Designing a minibinder against a Knr4/Smi1-like protein

This site poses a problem of mixed chemistry: aromatic and aliphatic side chains lie among acidic ones, spread over helix, strand and loop. A binder has to cover the greasy parts without stranding charges or hydrogen-bonding groups away from water. The target is a Knr4/Smi1-like domain-containing protein from Alkalihalobacillus, and the binder is a 68-residue design that meets it with two helices. Every structure here, and every gain or loss in binding, comes from computation rather than experiment.

Target sequence: MKSWTKQQLKEVWKERSVYKPGEVLTNELLFAVETSLNLSLPTLYKQLMKIQNGGELSVPIYPSEELPYVIHYLQEIELEKGVGLSKVFIEEFHLPNELILITGDLFSWLAFDYRLNLDEPRVVFFYEEDGVWQEIEVAETFEQFIGLFIQYEES

Starting binder: RRARLEKIVAEMEEIIAVQEEKLKELFEKILSAGGKSAELYKNAYLYYKKQYKRNIKRYREYIRRLAR

Predicted complex (target, then binder):
């Protein structure tokens, strides 16, 4: 199983950002959040978030070349804010179940989608259009999603 | 119930603050860029401003719910 270097993961985060990261992601906090969500987070995502618990991405991600949405940051992994509020926002905004919301702006969300595989979620972008949630699969795994940064910079 | 609403409102405030800073950055890029690049930044600014306005409207609704 491929493991990314600490330096590669650090390059995902933008230096000097308006987005403040959360508190340092300890193993205890991570276990508490996964227990609360009753889902296991992807290994590479946990490694990335242990370097910096959320914040602005060095390179923005465009979920679709045809739509104007852009992802600038990832929310922190915390119990009472950020990723830990996934179930609250799913219920409040009527998103599908079995998601973990990892960033968003209330009308659009990037999520780990466990509906087809509880062990390895795909990365899906949800956006609200005319009162209905639309979906775009951004990547089959988080590793594939993060690969967009490294391939983009090398290209 | 009230604790749930407070969590939602707190998160809305963080999202809105981030949007305000991003709008400022995009506006500055519009002013410093030329031609095609400036047009792209302007389009992004207008779209992001629309999302910001939607969030402000929803935020005000939730603040009113907390006041009840």
């Amino acid at each position: 199983m491929k493991s990314w270097t600490k330096q590669q993961l650090k390059e995902v985060w933008k230096e000097r950002s308006v987005y403040k990261p959360g508190e340092v992601l300890t193993n205890e906090l991570l276990f508490a959040v996964e227990t609360s969500l009753n889902l296991s987070l992807p290994t590479l995502y946990k490694q990335l978030m242990k370097i910096q618990n959320g914040g602005e991405l060095s390179v923005p991600i465009y979920p679709s070349e045809e739509l104007p949405y852009v992802i600038h940051y990832l929310q922190e992994i915390e119990l009472e804010k950020g990723v830990g509020l996934s179930k609250v926002f799913i219920e409040e905004f009527h998103l599908p179940n079995e998601l973990i919301l990892i960033t968003g702006d209330l009308f659009s969300w990037l999520a780990f989608d466990y509906r087809l595989n509880l062990d390895e979620p795909r990365v899906v972008f949800f956006y609200e259009e005319d009162g209905v949630w639309q979906e775009i699969e951004v990547a089959e795994t988080f590793e594939q999603f993060i690969g967009l940064f490294i391939q983009y910079e090398e290209s | 119930r009230r604790a749930r609403l407070e969590k939602i409102v707190a998160e809305m405030e963080e999202i809105i603050a981030v949007q305000e800073e991003k709008l400022k950055e995009l506006f500055e890029k519009i002013l410093s860029a030329g031609g095609k690049s400036a047009e792209l930044y302007k389009n992004a600014y207008l779209y992001y401003k629309k999302q910001y306005k939607r969030n402000i409207k929803r935020y005000r609704e939730y603040i009113r719910r907390l006041a009840r």

All changes are made in the binder, each time on the running best.

Trial 1. I8→K, in helix 1, ranks far lower than the starting design. The isoleucine rests against the target's V88, F89 and E92, while the lysine variant has no reliable predicted pose. The likely cost is putting a charge against a largely hydrophobic patch, even with a glutamate nearby.

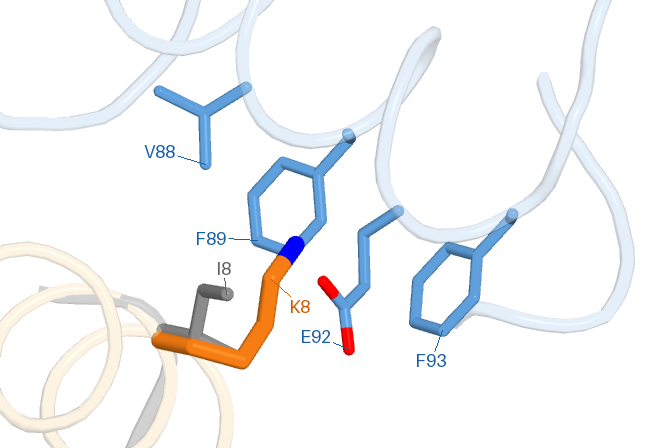
I8→K, overlaid on the earlier pose, beside target V88, F89, E92 and F93, with the old side chain gray, the new one orange and target residues blue. In every panel, a dashed line is a polar contact in that particular model; the description keeps to bonds found in a majority of the models.

Trial 2. Q19→N in helix 1 and R54→I in helix 2 together underperform in silico. Position 19 only grazes target D105 with either side chain. R54 lies against target F107 and forms a salt bridge with E128, whereas I54 finds no lasting partner. Binder R58 takes over the bridge and Q51 reaches F107, but R4 and K22 lose contacts. Losing the arginine is the more plausible cause, though it is not tested alone.

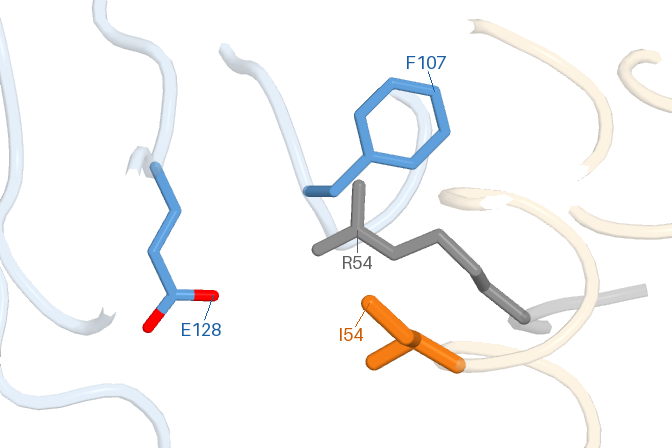
R54→I with target F107 and E128.

Trial 3. R4→A ranks lower. Near the start of helix 1, the arginine lays its chain over target V88 and E92 and pairs its charge with E91 and E92. Alanine merely brushes V88, which suggests that this acidic stretch of helix favors a long, positive side chain.

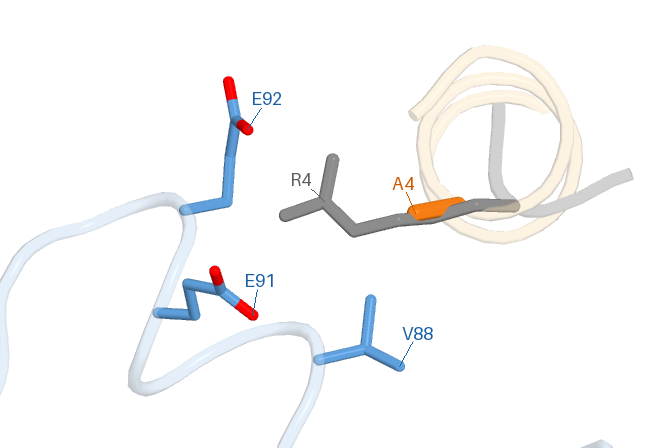
R4→A with target V88, E91 and E92.

Trial 4. With E21→W, R54→I and N55→I, the design underperforms in silico. W21 touches target V18, just as the glutamate does. Both isoleucines reach target F107, but R54's salt bridge to E128 is gone, as are N55's hydrogen bond to the D105 backbone and its contact with L106. Hydrophobic contact alone seems a poor substitute for these polar links, although the changes cannot be separated.

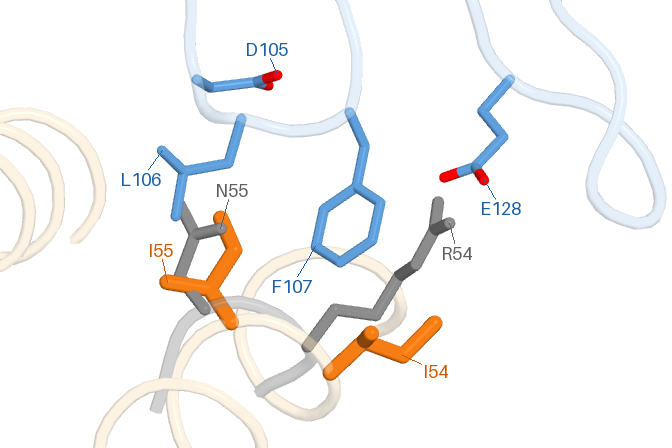
N55→I and R54→I with target D105, L106, F107 and E128.

Trial 5. Combining E14→K, E21→Y and Y62→N gives a lower rank. K14 turns a like-charge encounter with target E76 into a salt bridge, but gives up E14's bridge to K81. Y21 keeps the contact with target V18. In helix 2, the binder's Y62 leans on target E92 and hydrogen-bonds to it, which the shorter asparagine can hardly reach, and R4 also loses its packing there. Poorer coverage of E92 may outweigh any benefit of the charge swap.

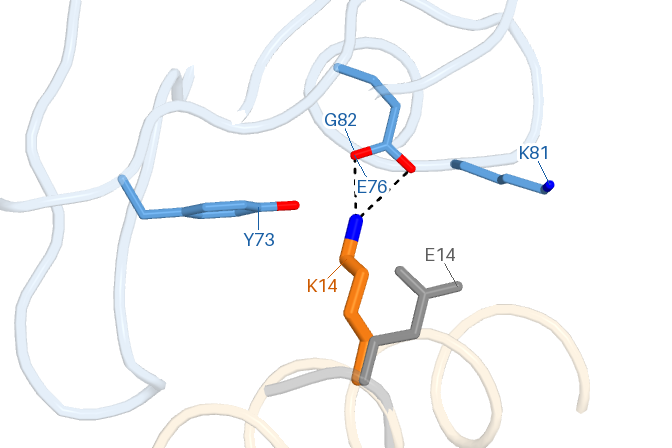
E14→K with target Y73, E76, K81 and G82.

Trial 6. V18→G ranks about level, so it is not kept. The binder's valine sits against target Y19, glycine nearly loses touch, and R4 gains a hydrogen bond to the backbone of target V88. Either the valine contributes little in this design or its loss is offset.

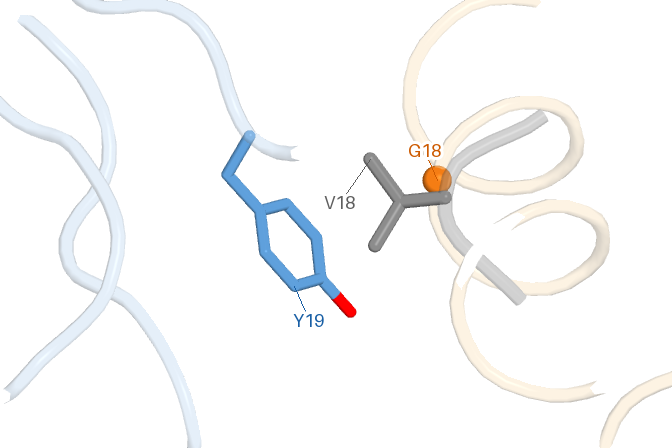
Binder V18→G with target Y19.

Trial 7. E11→D underperforms by a wide margin in silico. Although close to the target's acidic E76, the helix 1 glutamate hydrogen-bonds to Q75 and lies across L85 and F89. With aspartate, the binder cannot be placed with confidence. The charge is the same, so reach probably matters, aspartate being one methylene shorter.

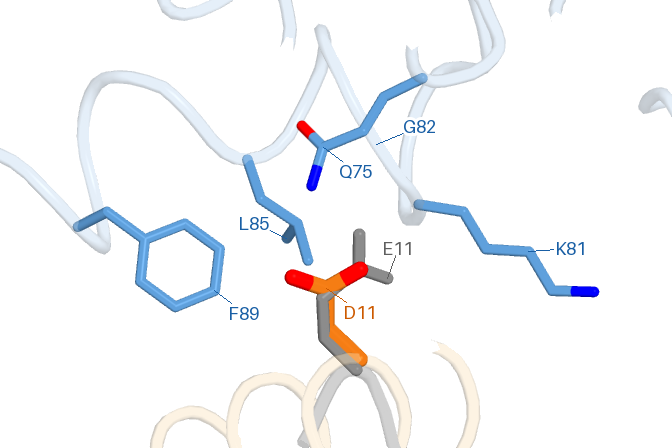
E11→D with target Q75, K81, G82, L85 and F89.

Trial 8. N43→R ranks higher and becomes the running best. The helix 2 asparagine has no stable contact with the target. Arginine extends to the target's Y62 and hydrogen-bonds to the backbone at S64 and L67. Its length and its hydrogen-bond donors appear to suit a loop with exposed carbonyls.

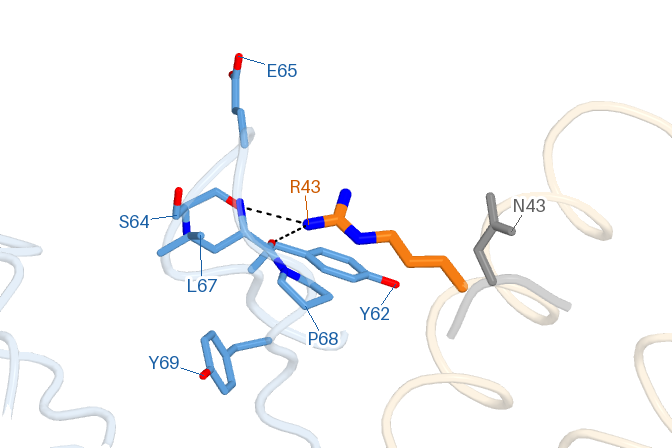
N43→R, with the old binder overlaid on the new pose, beside target Y62, S64, E65, L67, P68 and Y69.

Trial 9. E25→G, R43→H and R65→T together rank far below the running best. None of the new residues holds on to the target. E25's salt bridge to target K14, R43's loop contacts and R65's bridge to E92 all disappear, along with the links from binder K22 to E56 and from Q51 to D105. Relief from the like charge between E25 and target E56 apparently cannot make up for such widespread losses.

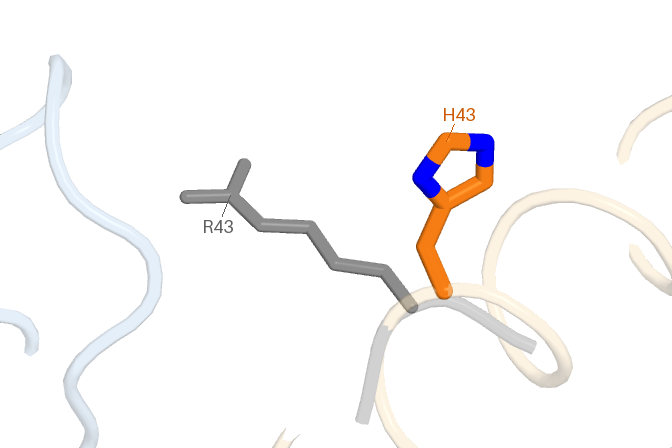
R43→H, with the old binder overlaid on the new pose and no target residue near enough to draw.

Trial 10. The pair R4→L and K7→E underperforms heavily in silico. In the running best, R4 pairs with target E91 and E92, while K7 pairs with E80 and touches L85. The variant has no dependable pose. Removing one positive charge and reversing another probably leaves this end of helix 1 mismatched with the acids opposite.

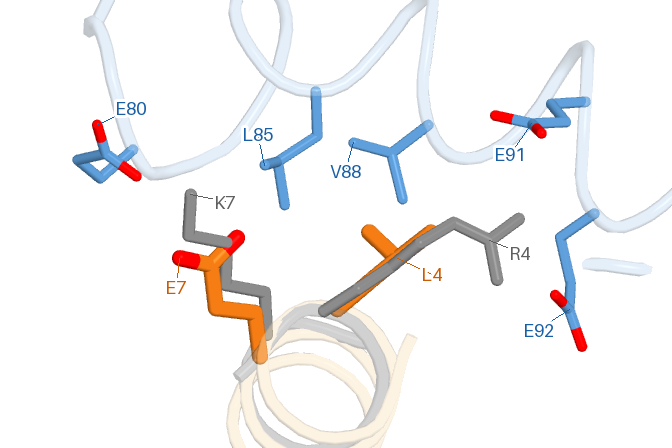
R4→L and K7→E, overlaid on the earlier pose, with target E80, L85, V88, E91 and E92.

Trial 11. E21→I leaves the rank essentially unchanged and is not carried forward. Isoleucine keeps the contact with target V18 and adds Y19, and binder R4 settles against V88. Extra hydrophobic contact on this loop seems to be tolerated without being rewarded.

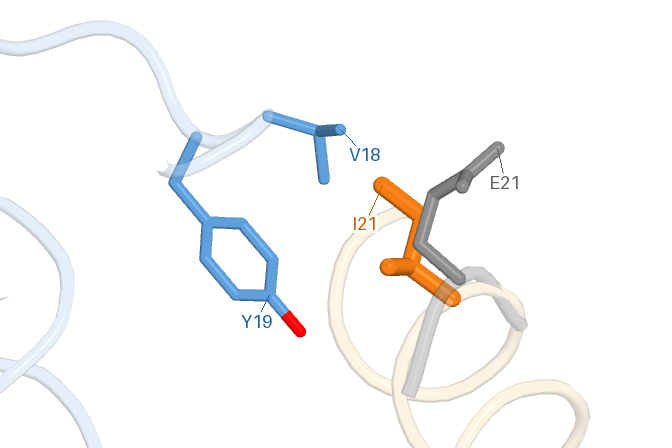
E21→I with target V18 and Y19.

Trial 12. A variant with E21→F, K22→L and R43→M ranks lower. F21 still meets target V18. L22 stays against H72, shedding both the lysine's salt bridge to E56 and its like-charge neighbor K14. Methionine cannot make R43's backbone hydrogen bonds and only skims target P68. Binder Y48 gains a bond to the V70 backbone, while Q51 loses one to D105. Given trial 8, position 43 is the leading suspect.

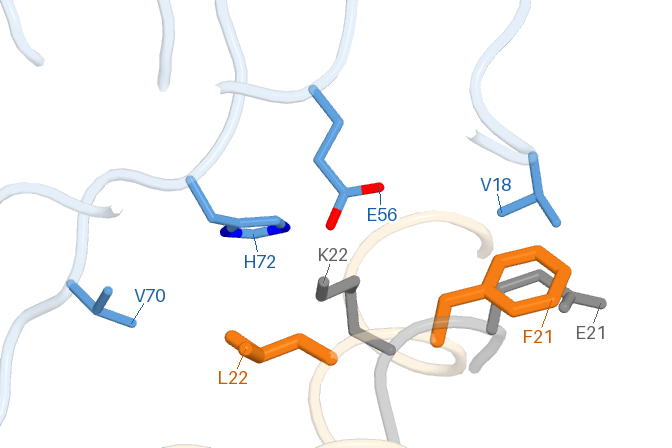
K22→L and E21→F with target V18, E56, V70 and H72.

Trial 13. K7→L with Y48→H outperforms the running best in silico, and both changes are kept. L7 gives up the salt bridge to target E80 but nestles against E80 and L85. In helix 2, Y48 touches target V70 and H72 and hydrogen-bonds to H72; the smaller histidine instead sits against Y69 and V70 and bonds to the V70 backbone. Binder R4 gains contacts at V88, while K22 loses its bridge to E56. Either change could drive the gain, but position 7 evidently need not be positive.

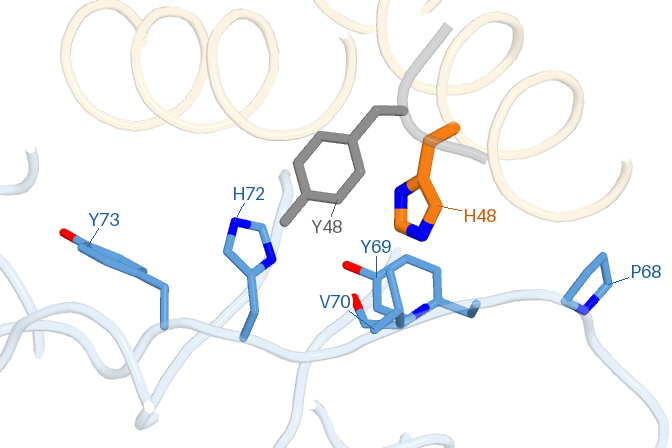
Y48→H with target P68, Y69, V70, H72 and Y73.

Trial 14. I8→K, E11→N and N55→L together rank lower. This time the lysine variant has a pose, in which K8 touches target V88 and pairs with E92 but leaves F89. Binder R4 and R65 both lose their bridges to E92, perhaps through competition. N11 keeps the glutamate's contacts with L85, F89 and the G82 backbone, yet misses Q75. L55 retains only L106, losing F107 and the D105 backbone bond. Each position gives something up, so none can take the blame alone.

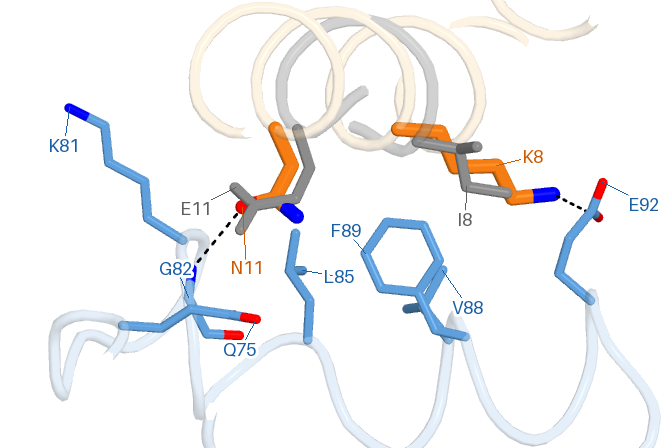
E11→N and I8→K with target Q75, K81, G82, L85, V88, F89 and E92.

Trial 15. Y47→F plus Q51→N makes no real difference to the rank, and the running best stands. The phenylalanine stays against target P68 and Y69 but lets go of L67. N51 keeps the glutamine's hydrogen bond to target S108 and also lies against and bonds to D105. Binder L26 and L40 pick up contacts too. The added contacts bring no net benefit, and these conservative changes seem acceptable as a pair.

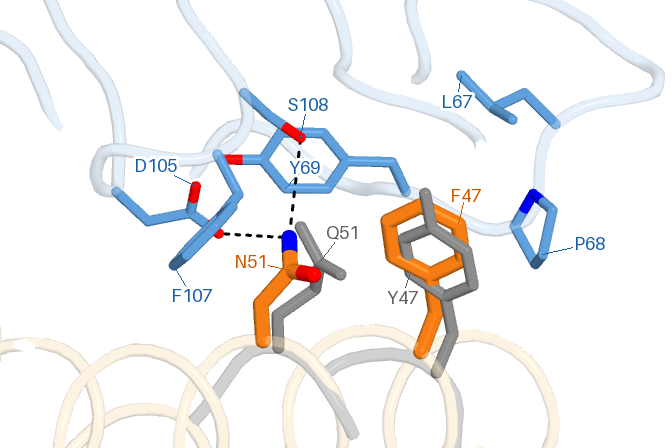
Y47→F and Q51→N with target L67, P68, Y69, D105, F107 and S108.

Trial 16. E11→D, now accompanied by E21→R, underperforms in silico. R21 shifts from target V18 to Y19. D11 keeps L85, F89 and the G82 backbone bond and is no longer close to E76, but it loses the hydrogen bond to Q75. Asparagine misses the same bond in trial 14, which supports the idea that glutamate's length is what counts.

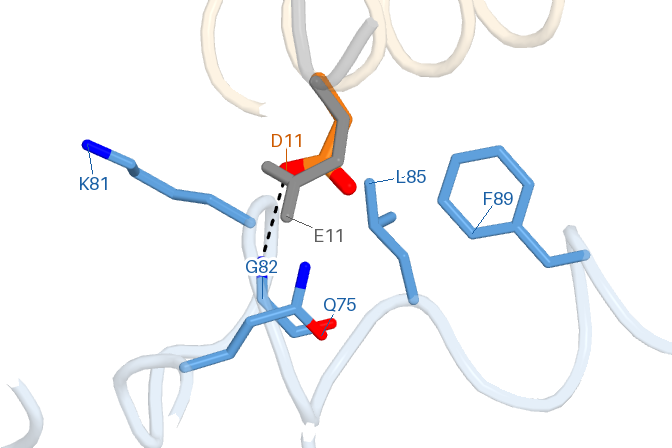
E11→D with target Q75, K81, G82, L85 and F89.

Trial 17. With A3→R, K22→L and R58→K, the design ranks higher and becomes the running best. Where alanine has no steady partner, R3 forms a salt bridge with target E80, the acid that lost its pairing in trial 13. L22 stays against V70 and H72 without the lysine's backbone hydrogen bond. K58 keeps the arginine's contacts with target F93 and F107 and adds L106. Binder M12, R54 and N55 gain contacts with F93, the E128 backbone and D105, respectively. The gain belongs to the set, since K22→L also appears in the lower-ranked trial 12.

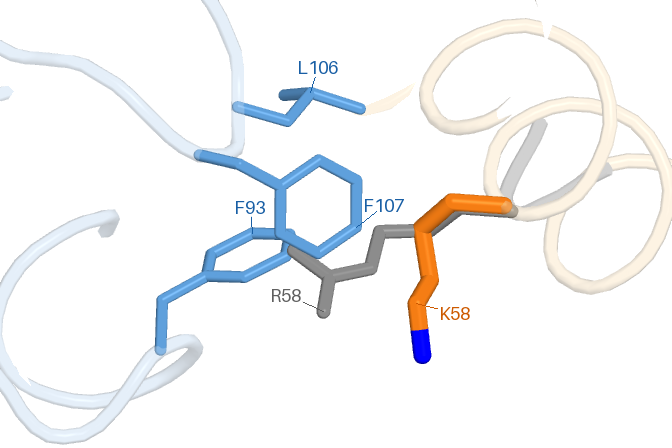
R58→K with target F93, L106 and F107.

The design from trial 17 is the best overall, ranking far above the start with a confidently predicted interface. It carries A3→R, K7→L, K22→L, N43→R, Y48→H and R58→K.

Final binder: RRRRLELIVAEMEEIIAVQEELLKELFEKILSAGGKSAELYKRAYLYHKKQYKRNIKKYREYIRRLAR

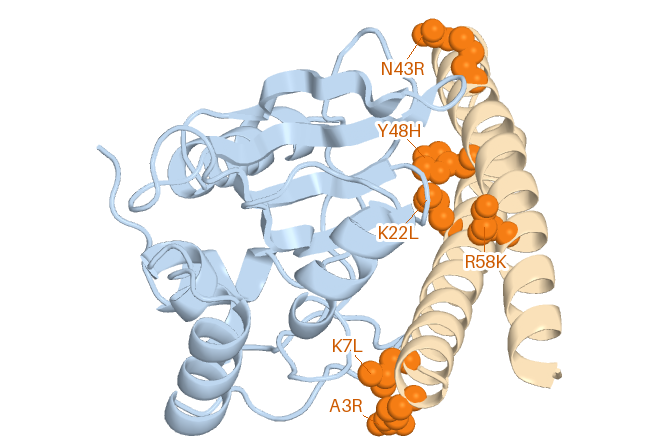
The final complex, with the target pale blue, the binder pale orange and the side chains that differ from the start as orange spheres.

The predictions favor a binder that covers the target's hydrophobic patches and reaches the polar groups around them. On helix 1, the clearest preferences are hydrophobic I8 against target V88 and F89, a full-length glutamate at 11 reaching Q75, and arginine at 4 facing E91 and E92. With less direct support, R3 and L7 share the E80 and L85 surface, and L22 covers V70 and H72. Binder positions 18 and 21 appear more forgiving.

On helix 2, arginine at 43 is the only change that improves the rank by itself, although its loop contacts are not among those of the final model. Evidence from combined changes favors an aromatic at 47 and histidine at 48 along the target's P68 to V70 loop. It also favors R54, N55 and K58 around target F107, with polar links to D105 and E128, and binder Y62 and R65 at E92.

The modelling argues against a charge at 8, shorter side chains at 4 or 11, a more acidic start to helix 1, and hydrophobic replacements that sacrifice the hydrogen bonds and salt bridges of 43, 54 and 55.